The surface this antibody Fv covers on a Pseudomonas phage tail protein is mostly helical, with small and aliphatic side chains set among charged ones. All structures and outcomes here are computed rather than measured, each effect coming from a comparison of predicted interfaces.

The target sequence is: MSEHVFSPGELAFYLVELKDQYESAASWPVDGVAITAERYAQVRAEESQGRVLCADSNGQPITVERPPLSIEQLSVIERAWRDEQLAATDSLVARHRDEQEIGQTTLSAEQYLALQVYRRALRSWPQAEVFPEVVARPAAPPWLAEQIQ

The starting binder is: VH: EVQLQESGPSLVKPSQTLSLTCSVTGDSITRGFWSWIRKFPGNKLEYMGYISSLGSTYYHPSLKSRISITRDTSKNQHYLQLSSVTTEDTATYYCANDLKGYWGEGTLVTVSA VL: DIVLTQSPATLSVTPGDSVSLSCRASQSVDYYLHWYQQKSHESPRLLIKYYFLLQSGIPSRFSGSGSGTDFTLSINSVETEDFGMYFCQQYFGGSITFGGGTKLEIK

A model of the two together, with the target as the first chain:
């Protein structure tokens, strides 16, 4: 006998040993289906791999692939990534500007130009035609990439 | 596998400086943001600050006059120093890269005369 | 500072109940609102980034919604492993802050 009952309506597992507690709280599922220990373990393993819990036509637990994020959700992720890259390089810009006042800079003029080109591409990333495709992200200068990634 | 471990004294007297070390294995502290977060009695969390991949710091404004976060990239460690502690600084201190989901186990520091 | 107000402070439920936990920001945090779970004697566990994005390994019964100033963490059919503290966190303002927490406990 399985330790769990599955509710296809709630998409949730309930411990058989706690049935009295569930019933006293009026939360024992009316649509509960007995499941095997093997089925429970398989579904939990699949969930841990990113699959989404679902029910089949017999009320048994299965998993399906997670649906893709919407364009709006992907846009949020890509704007957040862009903001993180800008934040990660703000100190380099501030340092370079301070160092220019004393005529001795850690970044070369070429490196600083590459940084500014990268940061400009980041600021305009949400307006790019290919936005929000991850593979089309602005590329960091090679000397910066390990420290940002 | 990334692991973070806090180390330092569990008891500090008022007016002293609290010093903690975070040792990181499985990732380099030259990548990302490495932070200190504390939990007070009563289950309240406070974000204390971070050190970035390039060594720049952010400190919570309420702590700015007495907090310092530093690092040693050759040891892959970052450090918290909190000066002029009082009993109100008694808390469990965590080091973290919190938005990547990496947390130390936490260390309880009690400030008591 | 942006203040995050979580309500209720304590929520007493039985396993199987569905719950919603509220986090209200004193000013807009855009999408920079994250949710953490912390069980007794454990480190915080990141559940959701950017108010909606469920993290790897987090069960599908957890979900997040909201925008701007009002955010909700929902747990569909609470399981015994879900009891503990829940915190929201923001990264938008000039400081990084946590809400005061909601304790989810067994009735």
């Amino acid at each position: 006998m399985s330790e769990h009952v599955f509710s296809p309506g709630e998409l949730a597992f309930y411990l058989v040993e706690l049935k009295d507690q569930y019933e006293s709280a009026a939360s024992w599922p009316v649509d509960g289906v007995a499941i095997t220990a093997e089925r429970y373990a398989q579904v939990r393993a699949e969930e841990s791999q990113g699959r989404v819990l679902c029910a089949d036509s017999n009320g048994q637990p299965i998993t399906v692939e997670r649906p893709p994020l919407s364009i709006e959700q992907l846009s949020v992720i890509e704007r957040a990534w862009r903001d993180e890259q800008l934040a990660a390089t703000d100190s380099l810009v501030a340092r370079h500007r301070d160092e220019q006042e004393i005529g001795q800079t850690t970044l070369s003029a070429e490196q600083y130009l590459a940084l500014q080109v990268y940061r400009r591409a980041l600021r305009s990333w949400p307006q790019a035609e290919v936005f929000p495709e991850v593979v089309a992200r602005p590329a960091a200068p090679p000397w910066l990439a390990e420290q940002i990634q | 596998e990334v692991q973070l471990q806090e180390s330092g004294p569990s008891l500090v007297k008022p007016s002293q400086t609290l010093s903690l070390t975070c040792s990181v294995t499985g990732d380099s502290i030259t990548r990302g943001f490495w932070s200190w977060i504390r939990k007070f009695p009563g289950n309240k969390l406070e974000y204390m600050g971070y050190i970035s991949s390039l060594g720049s710091t952010y400190y919570h404004p309420s702590l700015k006059s007495r907090i310092s976060i530093t690092r040693d990239t050759s040891k892959n460690q970052h450090y918290l120093q909190l000066s002029s502690v009082t009993t109100e600084d008694t808390a469990t201190y965590y080091c973290a890269n919190d938005l990547k989901g990496y947390w130390g186990e936490g260390t309880l520091v009690t400030v008591s005369a | 500072d942006i203040v995050l107000t979580q309500s209720p402070a304590t929520l007493s439920v039985t396993p199987g109940d569905s719950v919603s936990l509220s986090c209200r920001a004193s000013q807009s945090v855009d999408y920079y609102l994250h949710w953490y779970q912390q069980k007794s004697h454990e480190s915080p566990r990141l559940l959701i980034k950017y108010y909606f994005l469920l993290q790897s390994g987090i069960p599908s019964r957890f979900s997040g919604s909201g925008s701007g100033t009002d955010f909700t963490l929902s747990i569909n059919s609470v399981e015994t492993e879900d009891f503990g503290m829940y915190f929201c966190q923001q990264y938008f303002g000039g400081s990084i802050t946590f809400g005061g927490g909601t304790k989810l406990e067994i009735k």

Numbering runs sequentially along each chain, with no antibody scheme. Binder residues are marked heavy or light, and all others are the target's. At the start, light CDR-L1 and CDR-L2 cover the stretch from Gln73 to Glu84, heavy Leu54 rests on Leu92, and the light framework reaches Tyr22, Ala25 and Arg44. Each variant is built on and compared with the incumbent, the best design so far.

What happens with heavy S53D + S56R and light L53I? The variant is expected to reduce affinity sharply, and has no reliable pose. The CDR-H2 serines, neither in steady contact with the target, become charged, while light Leu53 in CDR-L2, which lies against Ile77, branches closer to its backbone. Either the charges or the altered shape could be responsible.

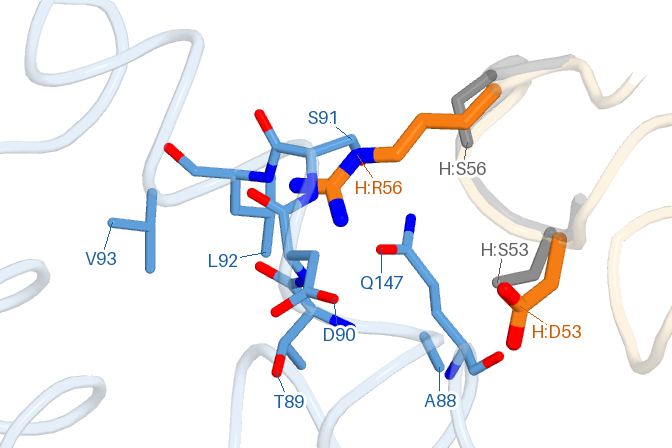
Heavy S53D + S56R near Asp90, Ser91 and Leu92, with the variant laid onto the incumbent's pose, old side chains gray, new ones orange and target residues blue. The close-ups each come from a single predicted structure, whose polar contacts are dashed; the discussion ignores those that don't recur across predictions.

How does heavy R31K + G32A in CDR-H1 compare? It is expected to leave affinity about the same. Heavy Lys31 keeps the positive charge and grazes Gln149 just as the arginine does, and heavy position 32 has no steady contact with or without the added methyl group. The starting design remains the incumbent.

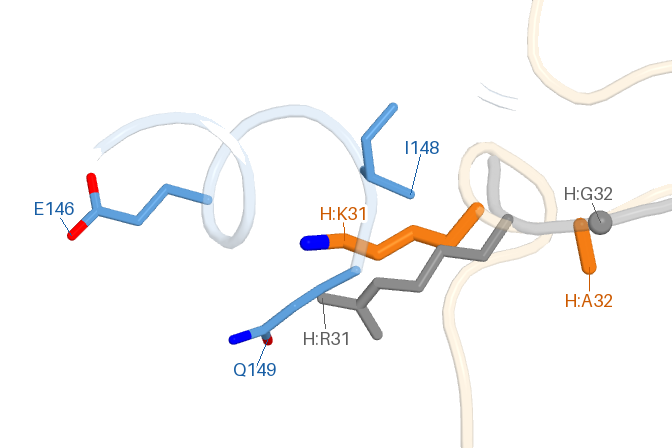
Heavy R31K + G32A near Ile148 and Gln149, with the old binder laid onto the new pose.

What about light L53G + L54F in CDR-L2? A large reduction in affinity is expected, with no dependable placement of the binder. Glycine removes the side chain that covers Ile77 and loosens the backbone, while phenylalanine adds bulk where light Leu54 only brushes Arg66. Losing a hydrophobic contact is a plausible cause, though the substitutions cannot be separated.

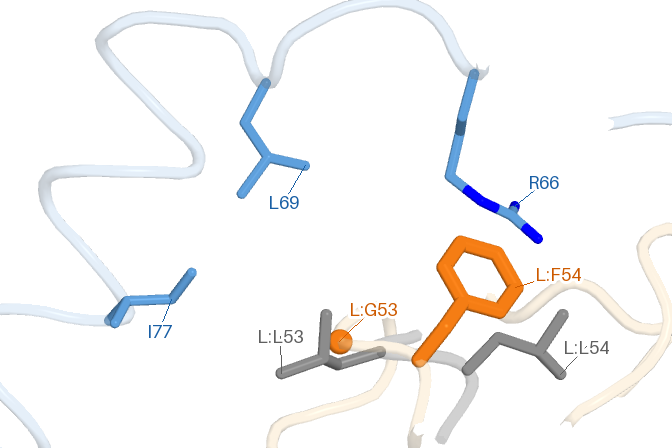
Light L53G + L54F with Arg66, Leu69 and Ile77.

Where does light Y32F + L53S lead? It is expected to reduce affinity greatly, and the binding arrangement becomes uncertain. Light Tyr32 in CDR-L1 hydrogen-bonds to Asp83 through a hydroxyl that phenylalanine lacks. Meanwhile, a small polar serine replaces the leucine against Ile77, so both a polar and a nonpolar contact are at risk.

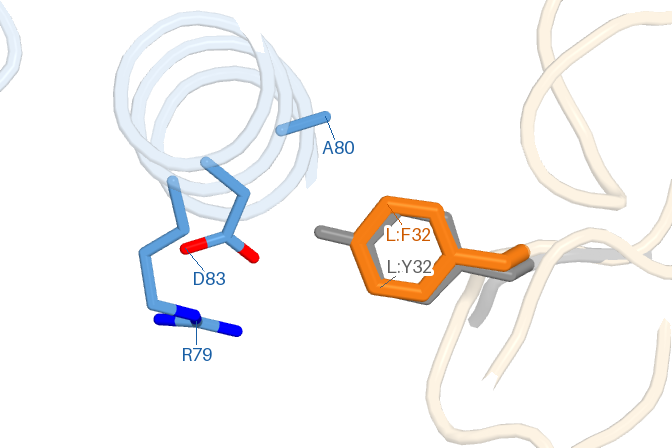
Light Y32F near Arg79, Ala80 and Asp83, with the variant laid onto the incumbent's pose.

And heavy R31Q with light F52S? Affinity is expected to fall steeply, and no convincing pose emerges. Heavy Arg31 merely skims Gln149, whereas the ring of light Phe52 in CDR-L2 spreads over Gln73, Val76 and Ile77. Serine cannot cover that largely nonpolar patch, making it the likelier culprit.

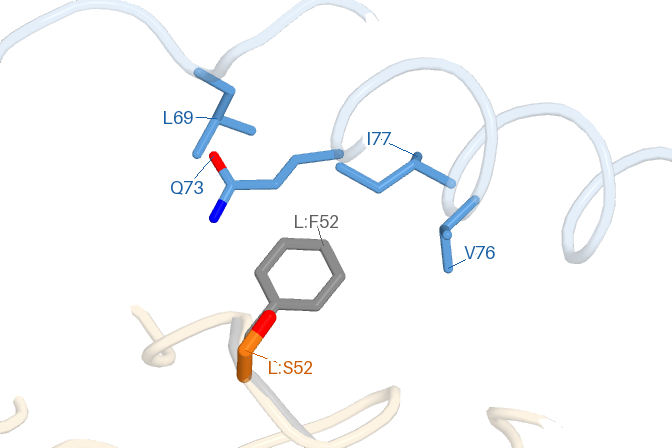
Light F52S near Gln73, Val76 and Ile77, with the variant laid onto the incumbent's pose.

What does heavy S52N + L54I do in CDR-H2? It is expected to enhance affinity, and both substitutions are carried into a new incumbent. Heavy Ser52 has no steady partner, but the longer asparagine hydrogen-bonds to Ser91. Heavy Ile54 keeps the leucine's contact with Leu92 and also rests against Ser91. An amide for the hydroxyl and an aliphatic group for the leucine seem to suit this mixed surface, though the credit belongs to the pair.

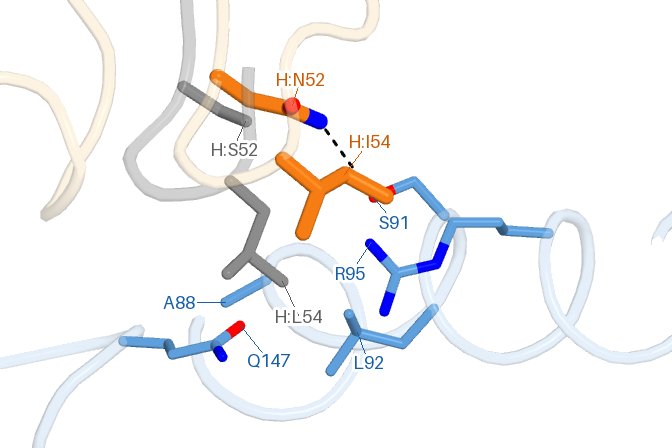
Heavy S52N + L54I with Ala88, Ser91, Leu92 and Arg95.

How does light Y50M + F52T fare? The variant is expected to reduce affinity severely, leaving its position unresolved. Light Tyr50 in CDR-L2 lies on Ala80 and hydrogen-bonds to Glu84, and methionine offers neither ring nor hydroxyl. Threonine is much smaller than the phenylalanine over Val76 and Ile77. The loop probably gives up too much of its flat contact surface.

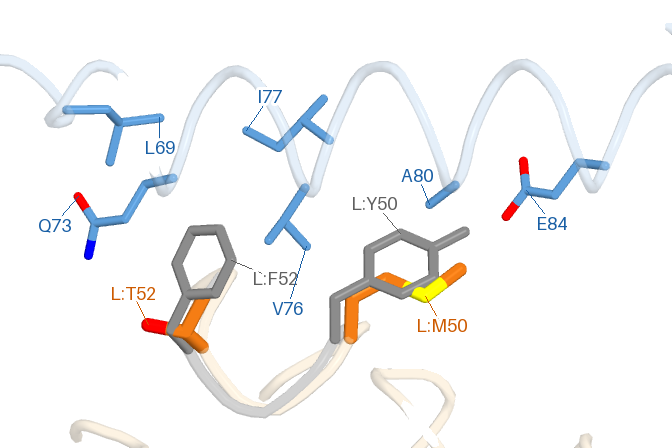
Light Y50M + F52T near Val76, Ile77, Ala80 and Glu84, with the variant laid onto the incumbent's pose.

What follows from heavy G32D with light Y50N + Y51N? A major reduction in affinity is expected, again without a trustworthy pose. Short amides replace light Tyr50, the partner of Ala80 and Glu84, and light Tyr51, which only grazes Val76. Heavy position 32 has no steady contact, but exchanging its glycine for a charged side chain could disturb CDR-H1.

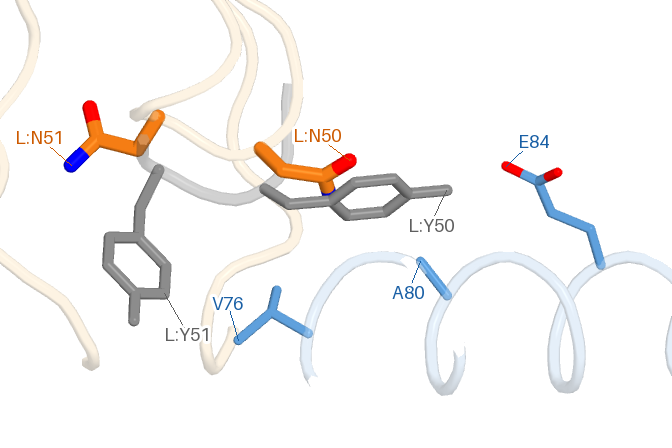
Light Y50N + Y51N with Val76, Ala80 and Glu84.

Suppose heavy R31K joins light Y50M + F52H? This is expected to reduce affinity drastically, and the binder finds no clear placement. Heavy Arg31 now leans on Gln149, but lysine there was neutral in an earlier variant, so suspicion falls on CDR-L2. Methionine again displaces the tyrosine over Ala80, and histidine, though aromatic, is a smaller and more polar cover for Val76 and Ile77.

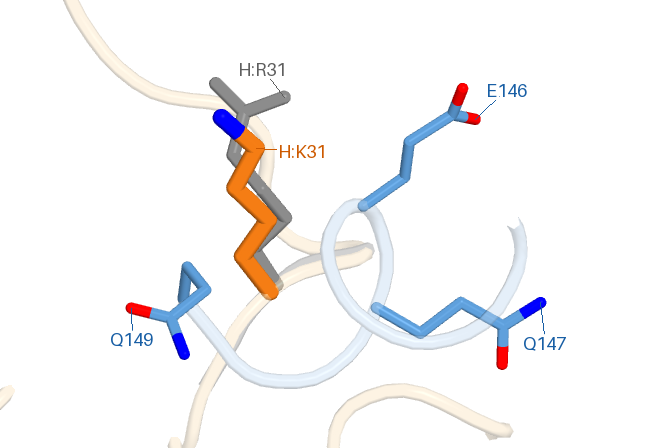
Heavy R31K near Glu146, Gln147 and Gln149, with the variant laid onto the incumbent's pose.

What of heavy K100N with light K49N + F52S? Affinity is expected to drop far below the incumbent's, with no credible pose. Heavy Lys100 in CDR-H3 has no steady contact, and light Lys49 in the framework just reaches Glu84. Removing their charges may matter near an acidic residue, but light F52S recurs here with different companions and the same outcome, which points toward the missing ring.

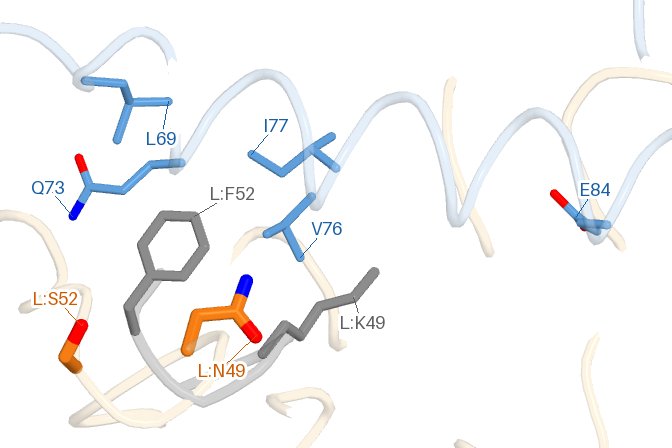
Light K49N + F52S with Gln73, Val76, Ile77 and Glu84.

What comes of heavy L99N with light Y32K? The pair is expected to enhance affinity and becomes the incumbent. Heavy position 99 in CDR-H3 has no steady contact before or after. Light Lys32 gives up the tyrosine's hydrogen bond and only skims Asp83, yet salt bridges appear elsewhere, from light Asp30 to Arg79 and from light Glu81 to Arg44. A positive charge near Asp83 makes chemical sense, but the benefit may come from a shift in how the binder sits.

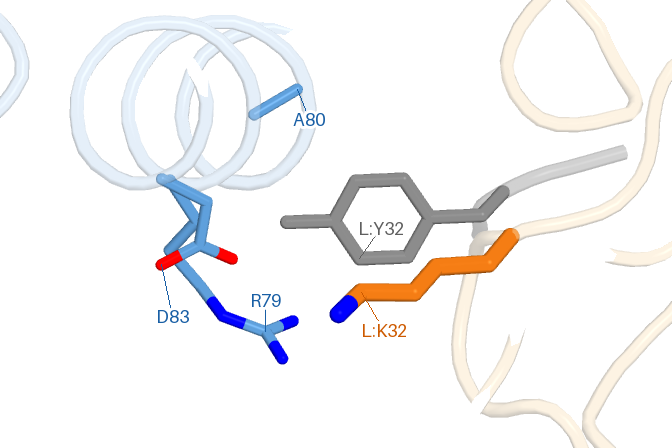
Light Y32K with Arg79, Ala80 and Asp83.

How does heavy R31K with light Y50N + Y51P turn out? It is expected to reduce affinity. Light Asn50 only grazes Val76 and Ala80 and loses the bond to Glu84, while light Pro51 has no steady contact. Heavy Lys31 loses the arginine's hold on Gln149, including a backbone hydrogen bond. Nearby, light Asp30 parts from Arg79, and light Tyr31 stops resting on Arg79 and Ala80. New heavy-chain contacts with Ala88, Ser91 and Leu92 apparently cannot compensate.

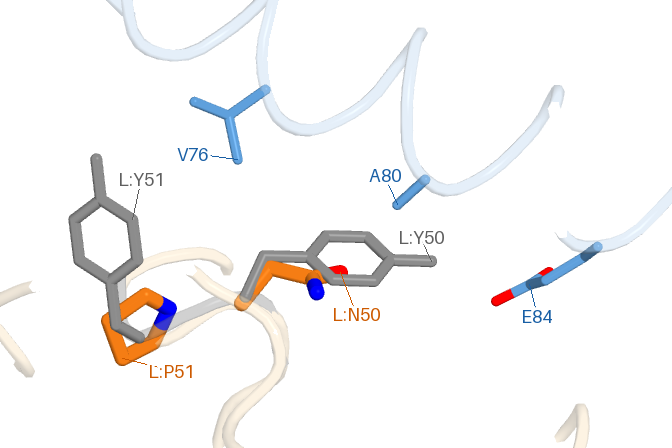
Light Y50N + Y51P with Val76, Ala80 and Glu84.

What is the effect of light D30S + Y31S + F52D? The expected reduction in affinity is large, and the pose is left in doubt. The serines remove the charge that pairs with Arg79 and the tyrosine that spans Val76, Arg79 and Ala80 while hydrogen-bonding to Asp83. Aspartate puts a charge where the ring covers Val76 and Ile77. Any of these could be costly.

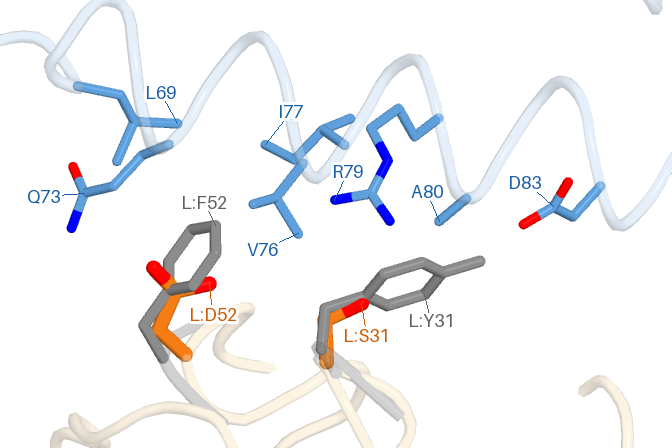
Light Y31S + F52D near Val76, Ile77, Arg79 and Asp83, with the variant laid onto the incumbent's pose.

And light Y31L + K32R in CDR-L1? This variant is expected to reduce affinity greatly. Light Arg32 forms a salt bridge with Asp83, and heavy Ser56 gains a hydrogen bond to Ser91. But light Leu31 retains only Val76, losing Arg79, Ala80 and the bond to Asp83, and the bridges from light Asp30 and light Glu81 disappear. Hydrophobicity alone seems a poor replacement for tyrosine's ring and hydroxyl.

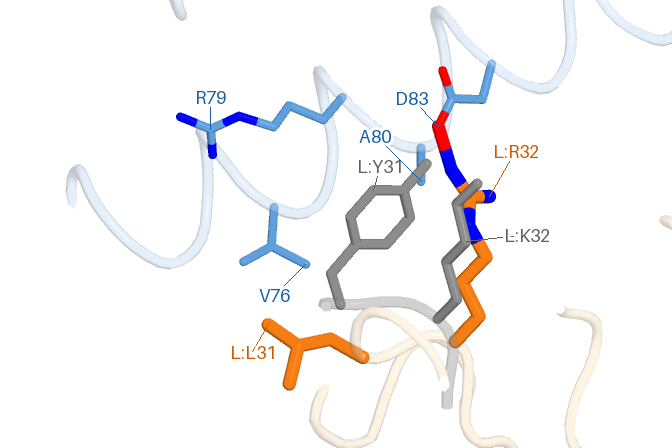
Light Y31L + K32R with Val76, Arg79, Ala80 and Asp83.

What happens with heavy D98L and light Y91S + I96V? Affinity is expected to be enhanced, and all three pass into the incumbent. None of these CDR-H3 and CDR-L3 positions touches the target steadily, before or after, so their own contacts do not explain the result. Elsewhere, heavy Phe33 settles onto Ala87 and Ala88, and heavy Ile54 regains a contact with Leu92 that had lapsed. The substitutions may act indirectly, by adjusting how the loops or the two domains sit together.

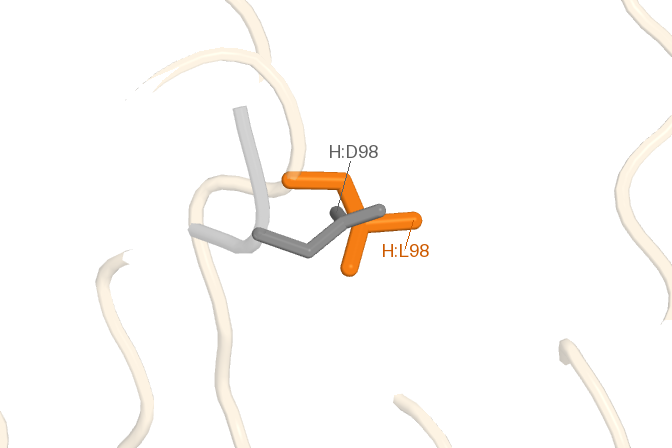
Heavy D98L, with no target residue close enough to be drawn.

Where does heavy R31P + N99S leave the binder? No appreciable change in affinity is expected, and the incumbent stays. Heavy Arg31 now lies against Ile148 and Gln149, and proline keeps only Gln149. Heavy position 99 remains without a steady partner. This edge of the interface seems not to need a positive charge.

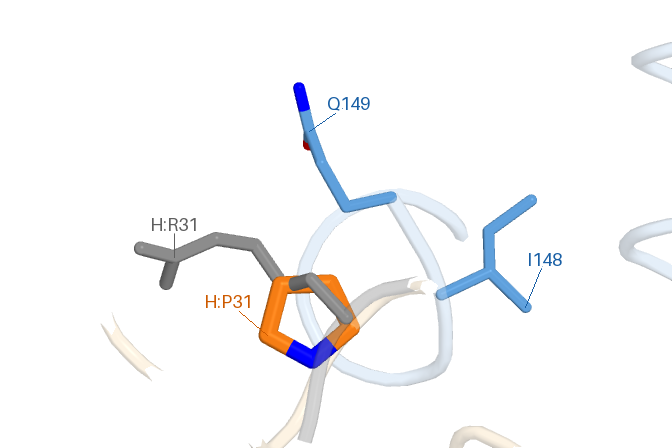
Heavy R31P with Ile148 and Gln149.

How does light D30S + K32R + Y51H compare? It is expected to reduce affinity, so the incumbent holds. Light Lys32 by now forms a salt bridge with Asp83, and arginine preserves it. Light Ser30, however, loses the bridge to Arg79, light Tyr31 slips off that same residue, and light His51 gives up a faint touch on Val76. The release of Arg79 is the most plausible cause.

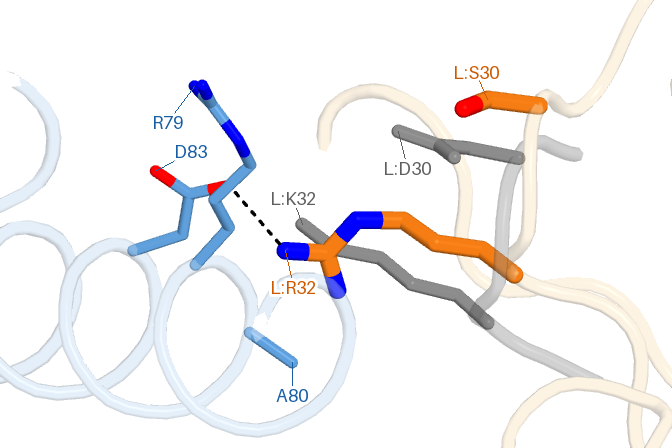
Light D30S + K32R with Arg79, Ala80 and Asp83.

The best design overall carries heavy S52N + L54I + D98L + L99N and light Y32K + Y91S + I96V. It has a confidently predicted interface and is expected to enhance affinity greatly over the start.

Its sequence is: VH: EVQLQESGPSLVKPSQTLSLTCSVTGDSITRGFWSWIRKFPGNKLEYMGYINSIGSTYYHPSLKSRISITRDTSKNQHYLQLSSVTTEDTATYYCANLNKGYWGEGTLVTVSA VL: DIVLTQSPATLSVTPGDSVSLSCRASQSVDYKLHWYQQKSHESPRLLIKYYFLLQSGIPSRFSGSGSGTDFTLSINSVETEDFGMYFCQQSFGGSVTFGGGTKLEIK

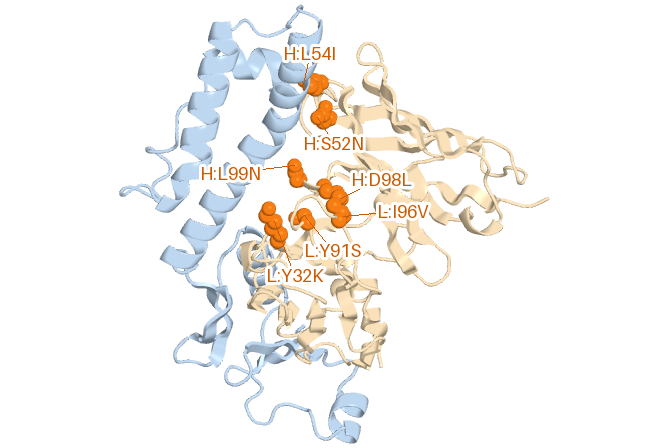
The whole final complex, with the target pale blue, the binder pale orange and side chains that differ from the start as orange spheres.

What, then, does this target want? The predictions favor broad aromatic cover from Gln73 to Ala80, supplied by light Tyr31, Tyr50 and Phe52, with light Leu53 against Ile77. Beside it they favor complementary charges: light Asp30 for Arg79, and light Lys32 for Asp83, which also accepts a hydrogen bond from light Tyr31. Farther along, they favor the ring of heavy Phe33 over Ala87 and Ala88, the amide of heavy Asn52 at Ser91, and aliphatic heavy Ile54 against Ser91, Leu92 and Arg95.

The light framework also contacts the target, with light Pro15 on Leu15 and Leu18, light Ser60 at Glu47, Arg51 and Val52, and light Glu79 at Tyr40 and Arg44, although no variant tests these positions. Heavy positions 31 and 99 appear tolerant, and positions without target contact can still matter.

The predictions argue against removing the aromatic side chains at light 31, 50 and 52, shrinking or reshaping light Leu53, or neutralizing light Asp30. Every variant that does so is expected to reduce affinity, though each carries other substitutions too, so the evidence rests on the recurring pattern.